The target is a LAGLIDADG homing endonuclease domain-containing protein from an unclassified Caudoviricetes virus, or possibly one domain of it: MERVIKTVSFFLKCQGAKDFSINQRNNILYVSCSDKKDAIRELYDFIRFDYNPYHKNVLIPTLKNDFLLSIEVKQ

The starting design is a minibinder of 73 residues: MKEIGRFRVEEVVKSDEFVYFLTLYDKEKDRTVRVIFIDRDGKVRLIVRDEEGNRVELTAREREEIIALVRSQ

Predicted structure:
């Protein structure tokens, strides 16, 4: 879980986001960001197309809205 | 500390066996540049952006030096 949190944080910083939150509930991360218009959608795409294919599809992202993403972390 | 062309390497962090994060300082534009390095089976993808999220272009030599740096970790 800690590695996923670091990856999400670095990715959002890389997209230019300055104010975002990552909240863990069990094996699910809730990621919110409203200060960078497309950051959440880009993170969703990154997980699906750049991260999961190389990491055995252990992350299940669900796009809740333009500013909120949940990420279920499988083993 | 290492330098790659116009960039000074500030930090290299291994996320896992396929993903590294680099923080570079661009001495020419006086800005921080972040790199997400993704390598699987020898195919390397770099995501390179400044702190505002703008895409930053690398020269072929800068790309090669980043790959060499990561592989020396």
């Amino acid at each position: 879980m800690e590695r996923v949190i670091k990856t999400v944080s670095f990715f959002l910083k890389c997209q230019g986001a300055k104010d975002f939150s990552i909240n863990q509930r069990n094996n699910i991360l809730y990621v919110s960001c409203s200060d960078k218009k497309d950051a959440i959608r880009e993170l969703y795409d990154f997980i699906r197309f750049d991260y999961n294919p190389y990491h055995k599809n252990v992350l299940i992202p669900t796009l809740k809205n333009d500013f909120l993403l949940s990420i279920e972390v499988k083993q | 500390m290492k330098e790659i062309g116009r960039f000074r390497v500030e930090e290299v962090v291994k996320s896992d066996e396929f993903v590294y994060f680099l923080t570079l300082y661009d001495k020419e534009k006086d800005r921080t540049v972040r790199v997400i390095f993704i390598d699987r089976d020898g195919k390397v993808r770099l995501i390179v952006r400044d702190e505002e999220g703008n895409r930053v272009e690398l020269t072929a030599r800068e790309r090669e030096e980043i790959i060499a740096l990561v592989r020396s970790q």

The site is largely helical. Target residues F10, F11, C14, F46 and Y51 offer a nonpolar surface, with R3, T7, K13, Q15 and D50 alongside and K18, K36 and Y54 in loops. The binder covers this surface with strand residues V19, F21, I36, I38 and I47, while its S15, R40, R45 and R49 supply polar contacts. All structures and all verdicts on binding here come from computation, and none from experiment. Each mutant is made from, and compared with, the best design so far, called the current lead.

The first mutant is I47F, at a binder strand position where isoleucine rests against target F46. By the score, it is level with the starting design, which remains the current lead. The phenylalanine lies against target D50 instead, so the larger side chain seems to trade one contact for another.

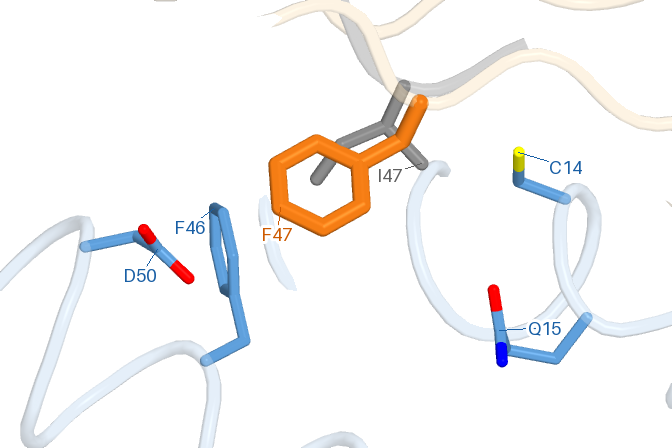
Binder mutation I47F, with the old side chain gray, the new one orange, and target C14, Q15, F46 and D50 blue. Only one of the repeated predictions is pictured each time, with dashes for its possible hydrogen bonds; a bond that most other predictions lack is treated as absent in the text.

F18Y+E52T alters two binder loop residues: F18 leans on target H55, and E52 has a backbone hydrogen bond with target K36. The score is essentially unchanged, and neither mutation is kept. The new tyrosine meets target Y54, while the threonine only grazes target Q15, G16 and K36. Either both changes matter little or their effects cancel.

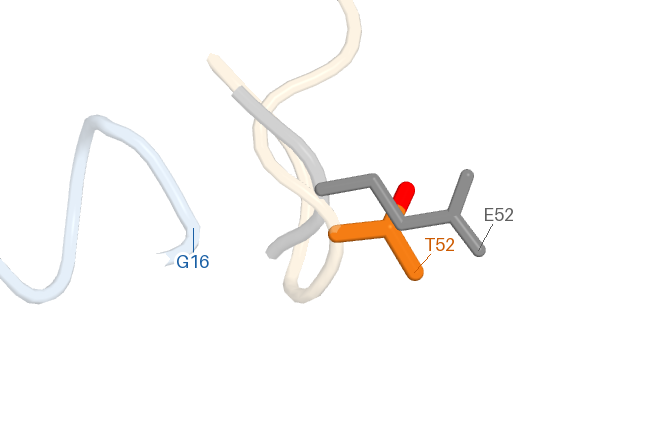
Binder mutation E52T beside target G16.

In F21W+R40I, the binder gives up a phenylalanine that sits on target T7 and F10, and an arginine that lies against target Y54 and hydrogen-bonds to the backbone of P53 and Y54. This mutant is inferior by the score and is dropped. It cannot be placed reliably on the target, so its contacts are unknown. Tryptophan may be too bulky, and an isoleucine side chain cannot form hydrogen bonds, but the two effects cannot be separated.

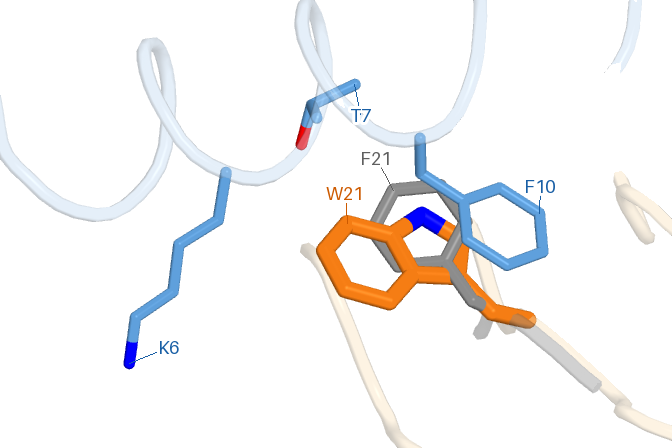
Binder mutation F21W with target K6, T7 and F10.

R40K changes that same arginine, the partner of target P53 and Y54, on its own. The result is comparable by the score, and the current lead stands. Lysine loses the backbone hydrogen bonds but touches target Y54 and D50, forming a salt bridge with the latter. The new charge pair plausibly makes up for what is lost.

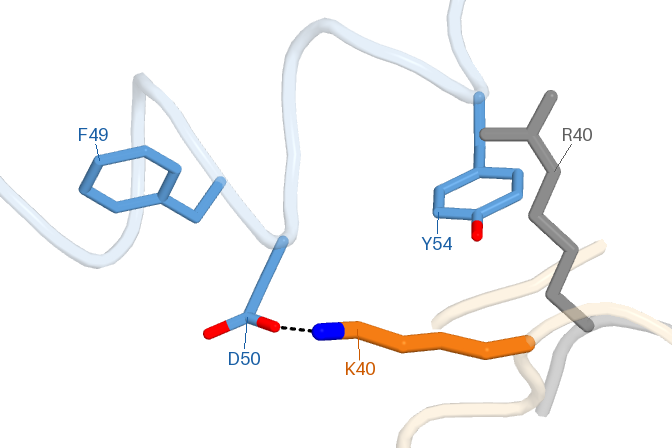
R40K near target F49, D50 and Y54, with the old binder laid onto the new pose.

R6K lies in a binder loop, where the arginine has no consistent contact with the target. The mutant is superior by the score and becomes the current lead. The lysine has no consistent contact either, although binder R40 now forms a salt bridge with target D50. Since a similar bridge brought no net gain in R40K, the contacts do not clearly explain this result.

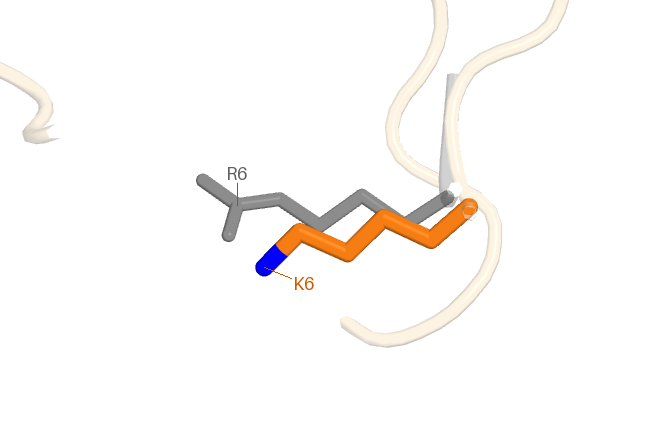
Binder mutation R6K, with no target residue near enough to draw.

I47E puts a charge in place of an isoleucine that, in the current lead, only brushes target C14. The score hardly moves, and isoleucine stays. The glutamate finds no lasting partner, while other contacts rearrange: binder V19 moves from target Y51 to F46, and target F10 gains binder V13 but loses R34 and I36. With both an aromatic and an acidic replacement tolerated, position 47 appears to contribute little.

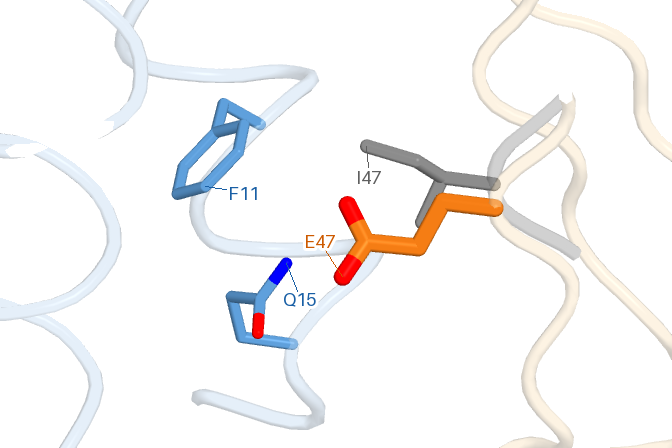
Binder mutation I47E with target F11 and Q15.

R40Q+D50K+E51R changes three charged binder residues. R40 pairs with target D50, touches Y54 and hydrogen-bonds to the backbone of F49; the binder's own D50 skims target C14, and its E51 skims target G16 and K18. By the score this is about a tie, so the current lead is retained. The pose shifts, with the glutamine touching target Y54 and hydrogen-bonding to the backbone of P53, while neither new basic residue settles on the target. Fresh contacts with target K6 may offset the lost salt bridge.

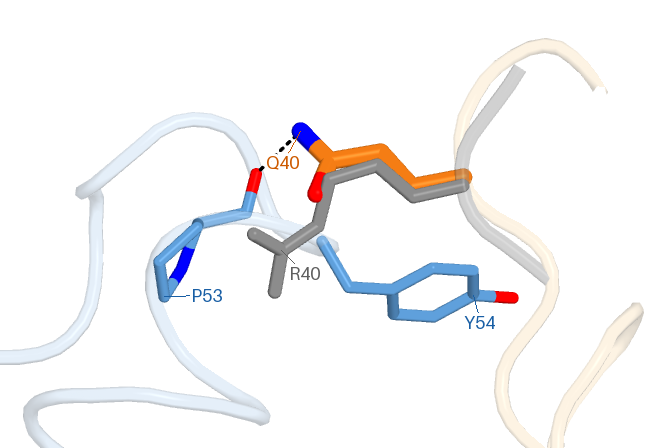
R40Q near target P53 and Y54, with the old binder laid onto the new pose.

R34I+R49D+E52R replaces binder R34, which lies across target F10, K13 and C14, and binder R49, which touches target C14 and hydrogen-bonds to Q15. Binder E52 has a salt bridge with target K18 as well as its backbone bond with K36. The mutant is far inferior by the score and is discarded. No dependable pose emerges. Arginine at 52 would face a like charge, and the shorter residues at 34 and 49 may leave the target helix uncovered, but any of the three could be responsible.

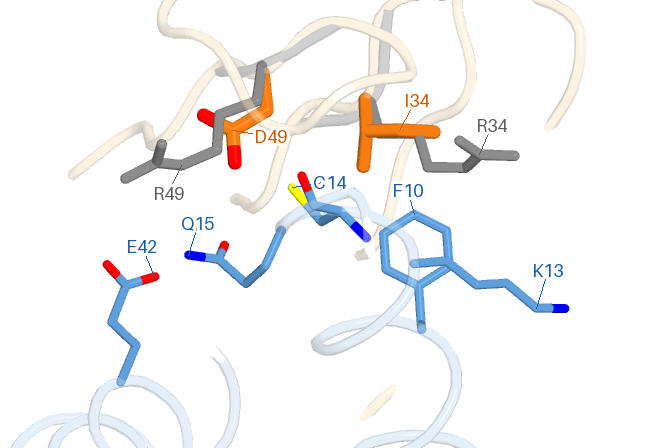
R34I and R49D laid onto the earlier design's pose, with target F10, K13, C14, Q15 and E42.

V19Y+I38H+R40W introduces rings at three binder strand positions. In the current lead, V19 touches target Y51, I38 rests on target F46 and D50, and R40 engages target F49, D50 and Y54. By the score, the mutant is inferior by a wide margin, and it is set aside. Its placement is too uncertain to assign contacts. Several bulky rings together may crowd the space between the strands and the target.

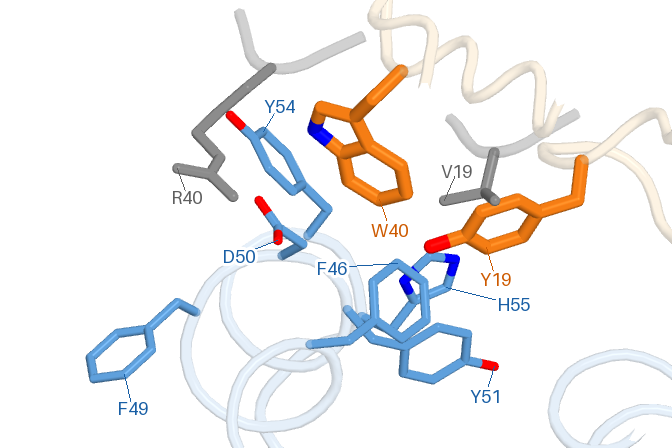
Binder mutations V19Y and R40W with target F46, F49, D50, Y51, Y54 and H55.

V19L+R34Y exchanges the valine next to target Y51 and the arginine spanning target F10, K13 and C14. It proves superior by the score, and both mutations join R6K in the current lead. The leucine reaches target F46, and the tyrosine lies on target K13 and C14. Binder F18 picks up target Y51, although binder I36 loses target F10 and F46. A longer aliphatic chain and an uncharged ring probably suit this largely nonpolar surface, but neither is tested alone.

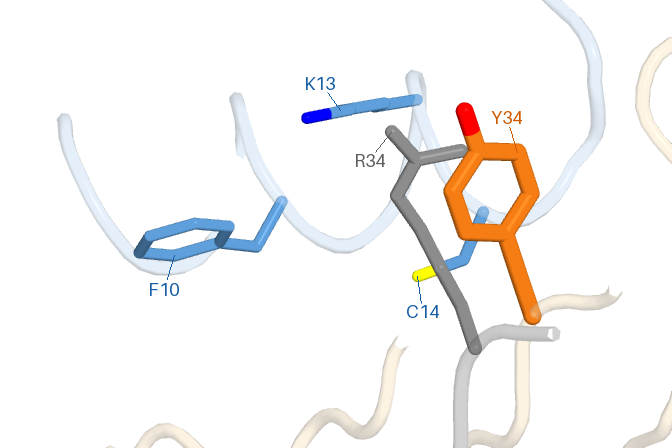
Binder mutation R34Y with target F10, K13 and C14.

L19R+E52G replaces that leucine on target F46, along with the glutamate that engages target K18 and K36. The outcome is far inferior by the score, so the current lead holds. The model gives no trustworthy arrangement of the complex. Burying a charge against an aromatic patch is a likely cost, and glycine both removes a salt bridge and may loosen the loop.

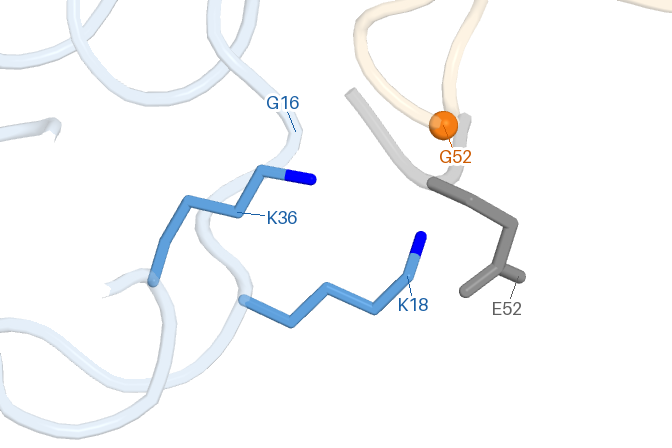
Binder mutation E52G with target G16, K18 and K36.

F21L trims a binder strand residue whose ring now contacts target T7, F10, F11 and C14. By the score the mutant is superior, and it becomes the current lead. Leucine itself keeps only target F10, but binder Y34 gains that residue too, and binder I36 recovers target F10 and F46. Although binder V13 and R49 lose some contacts, the smaller side chain seems to let its neighbours settle onto the aromatic patch. A residue's own contacts can thus be a poor guide to its value.

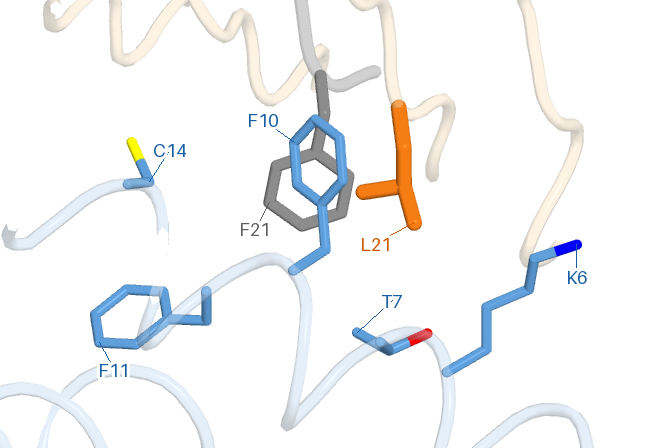
Binder mutation F21L with target K6, T7, F10, F11 and C14.

L21V shortens the same side chain, which rests on target F10. This mutant is far inferior by the score, and leucine is kept. Valine still touches target F10; binder S15 loses its backbone hydrogen bond with target R3, while binder D16 and R49 gain contacts. These changes scarcely account for so large a drop. Perhaps valine, shorter and branched close to the backbone, fills the space less well than leucine.

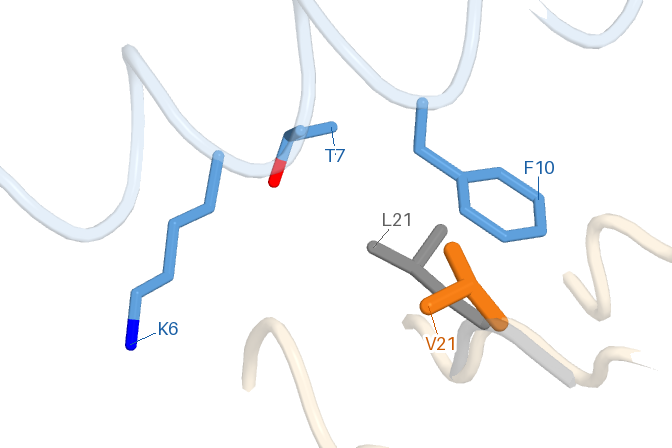
Binder mutation L21V with target K6, T7 and F10.

L21V+L22K again replaces the leucine on target F10, together with its strand neighbour, which only grazes that ring. The pair is also far inferior by the score and is not adopted. This time no reliable pose is found. Valine alone suffices for a large loss, so the most that can be said of lysine is that it offers no rescue.

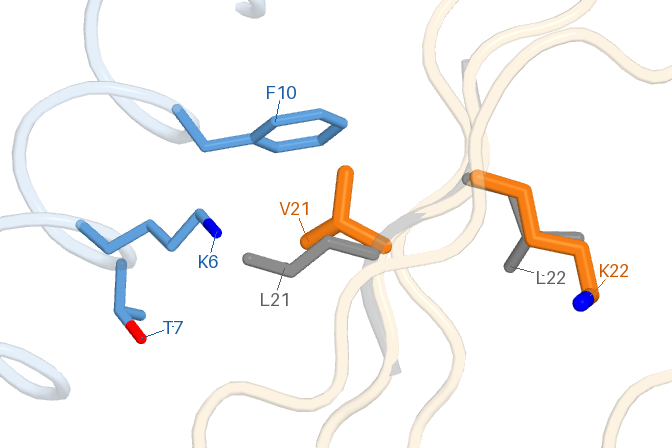
L21V+L22K laid onto the earlier design's pose, with target K6, T7 and F10.

In D16E+L22I+E52N, the old binder aspartate lightly touches target R3 and Y51, the leucine grazes target F10, and the glutamate engages target K18 and K36. The mutant is superior by the score, and all three mutations enter the current lead. Binder E16 forms a salt bridge with target R3 and lies against Y51, to which it also hydrogen-bonds. Binder I22 remains marginal, and N52 keeps the backbone bond with target K36 without the salt bridge to K18. The extra reach of glutamate at 16 is an attractive explanation, though no mutant isolates it.

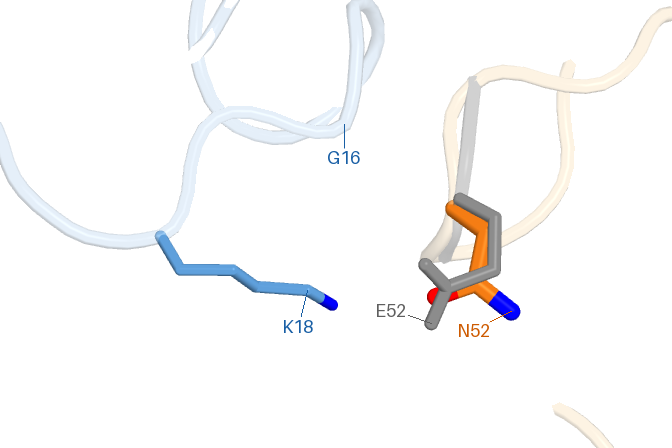
Binder mutation E52N with target G16 and K18.

S15A+R40T+K43V replaces a binder serine hydrogen-bonded to target R3 and T7, the arginine that engages target F49, D50 and Y54, and a lysine with no regular partner. The score is much the same, and the mutations are not carried forward. Alanine only brushes the serine's partners, threonine retains just a contact with target Y54, and valine makes no stable contact. The lost polar bonds appear dispensable here, perhaps because water competes for such groups.

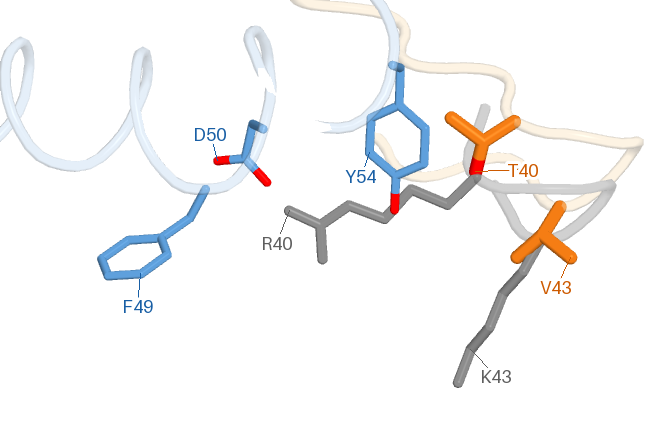
Binder mutations R40T and K43V with target F49, D50 and Y54.

The best design overall is R6K+D16E+V19L+F21L+L22I+R34Y+E52N, which is far superior to the start by the score and has a confidently predicted interface: MKEIGKFRVEEVVKSEEFLYLITLYDKEKDRTVYVIFIDRDGKVRLIVRDENGNRVELTAREREEIIALVRSQ

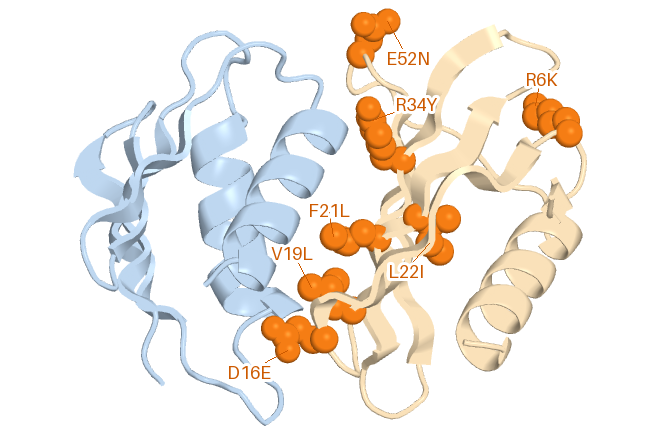
The whole final complex, with the target pale blue, the binder pale orange and side chains that differ from the start as orange spheres.

For this target, the predictions favor strands that lay medium-sized aliphatic side chains on its aromatic patch. Binder L19 covers target F46 and Y51, binder L21 meets target T7 and F10, and binder I36, never varied, spans target F10, F11, C14 and F46. Position 21 gives the clearest lesson, with leucine preferred to phenylalanine and strongly preferred to valine. Around this core, the favored design has a tyrosine at 34 over target F10, K13 and C14, and a glutamate at 16 reaching target R3 and Y51, although these, like L19, are supported only in combinations.

Binder R40 and R45 pair with target D50, but position 40 also accepts lysine and, in combinations, glutamine or threonine. Position 47 is similarly permissive. The predictions disfavor valine at 21, as well as the combinations that put a charge at 19, bring larger rings to 19, 21, 38 or 40, or reverse the charges at 49 and 52 while shortening residue 34.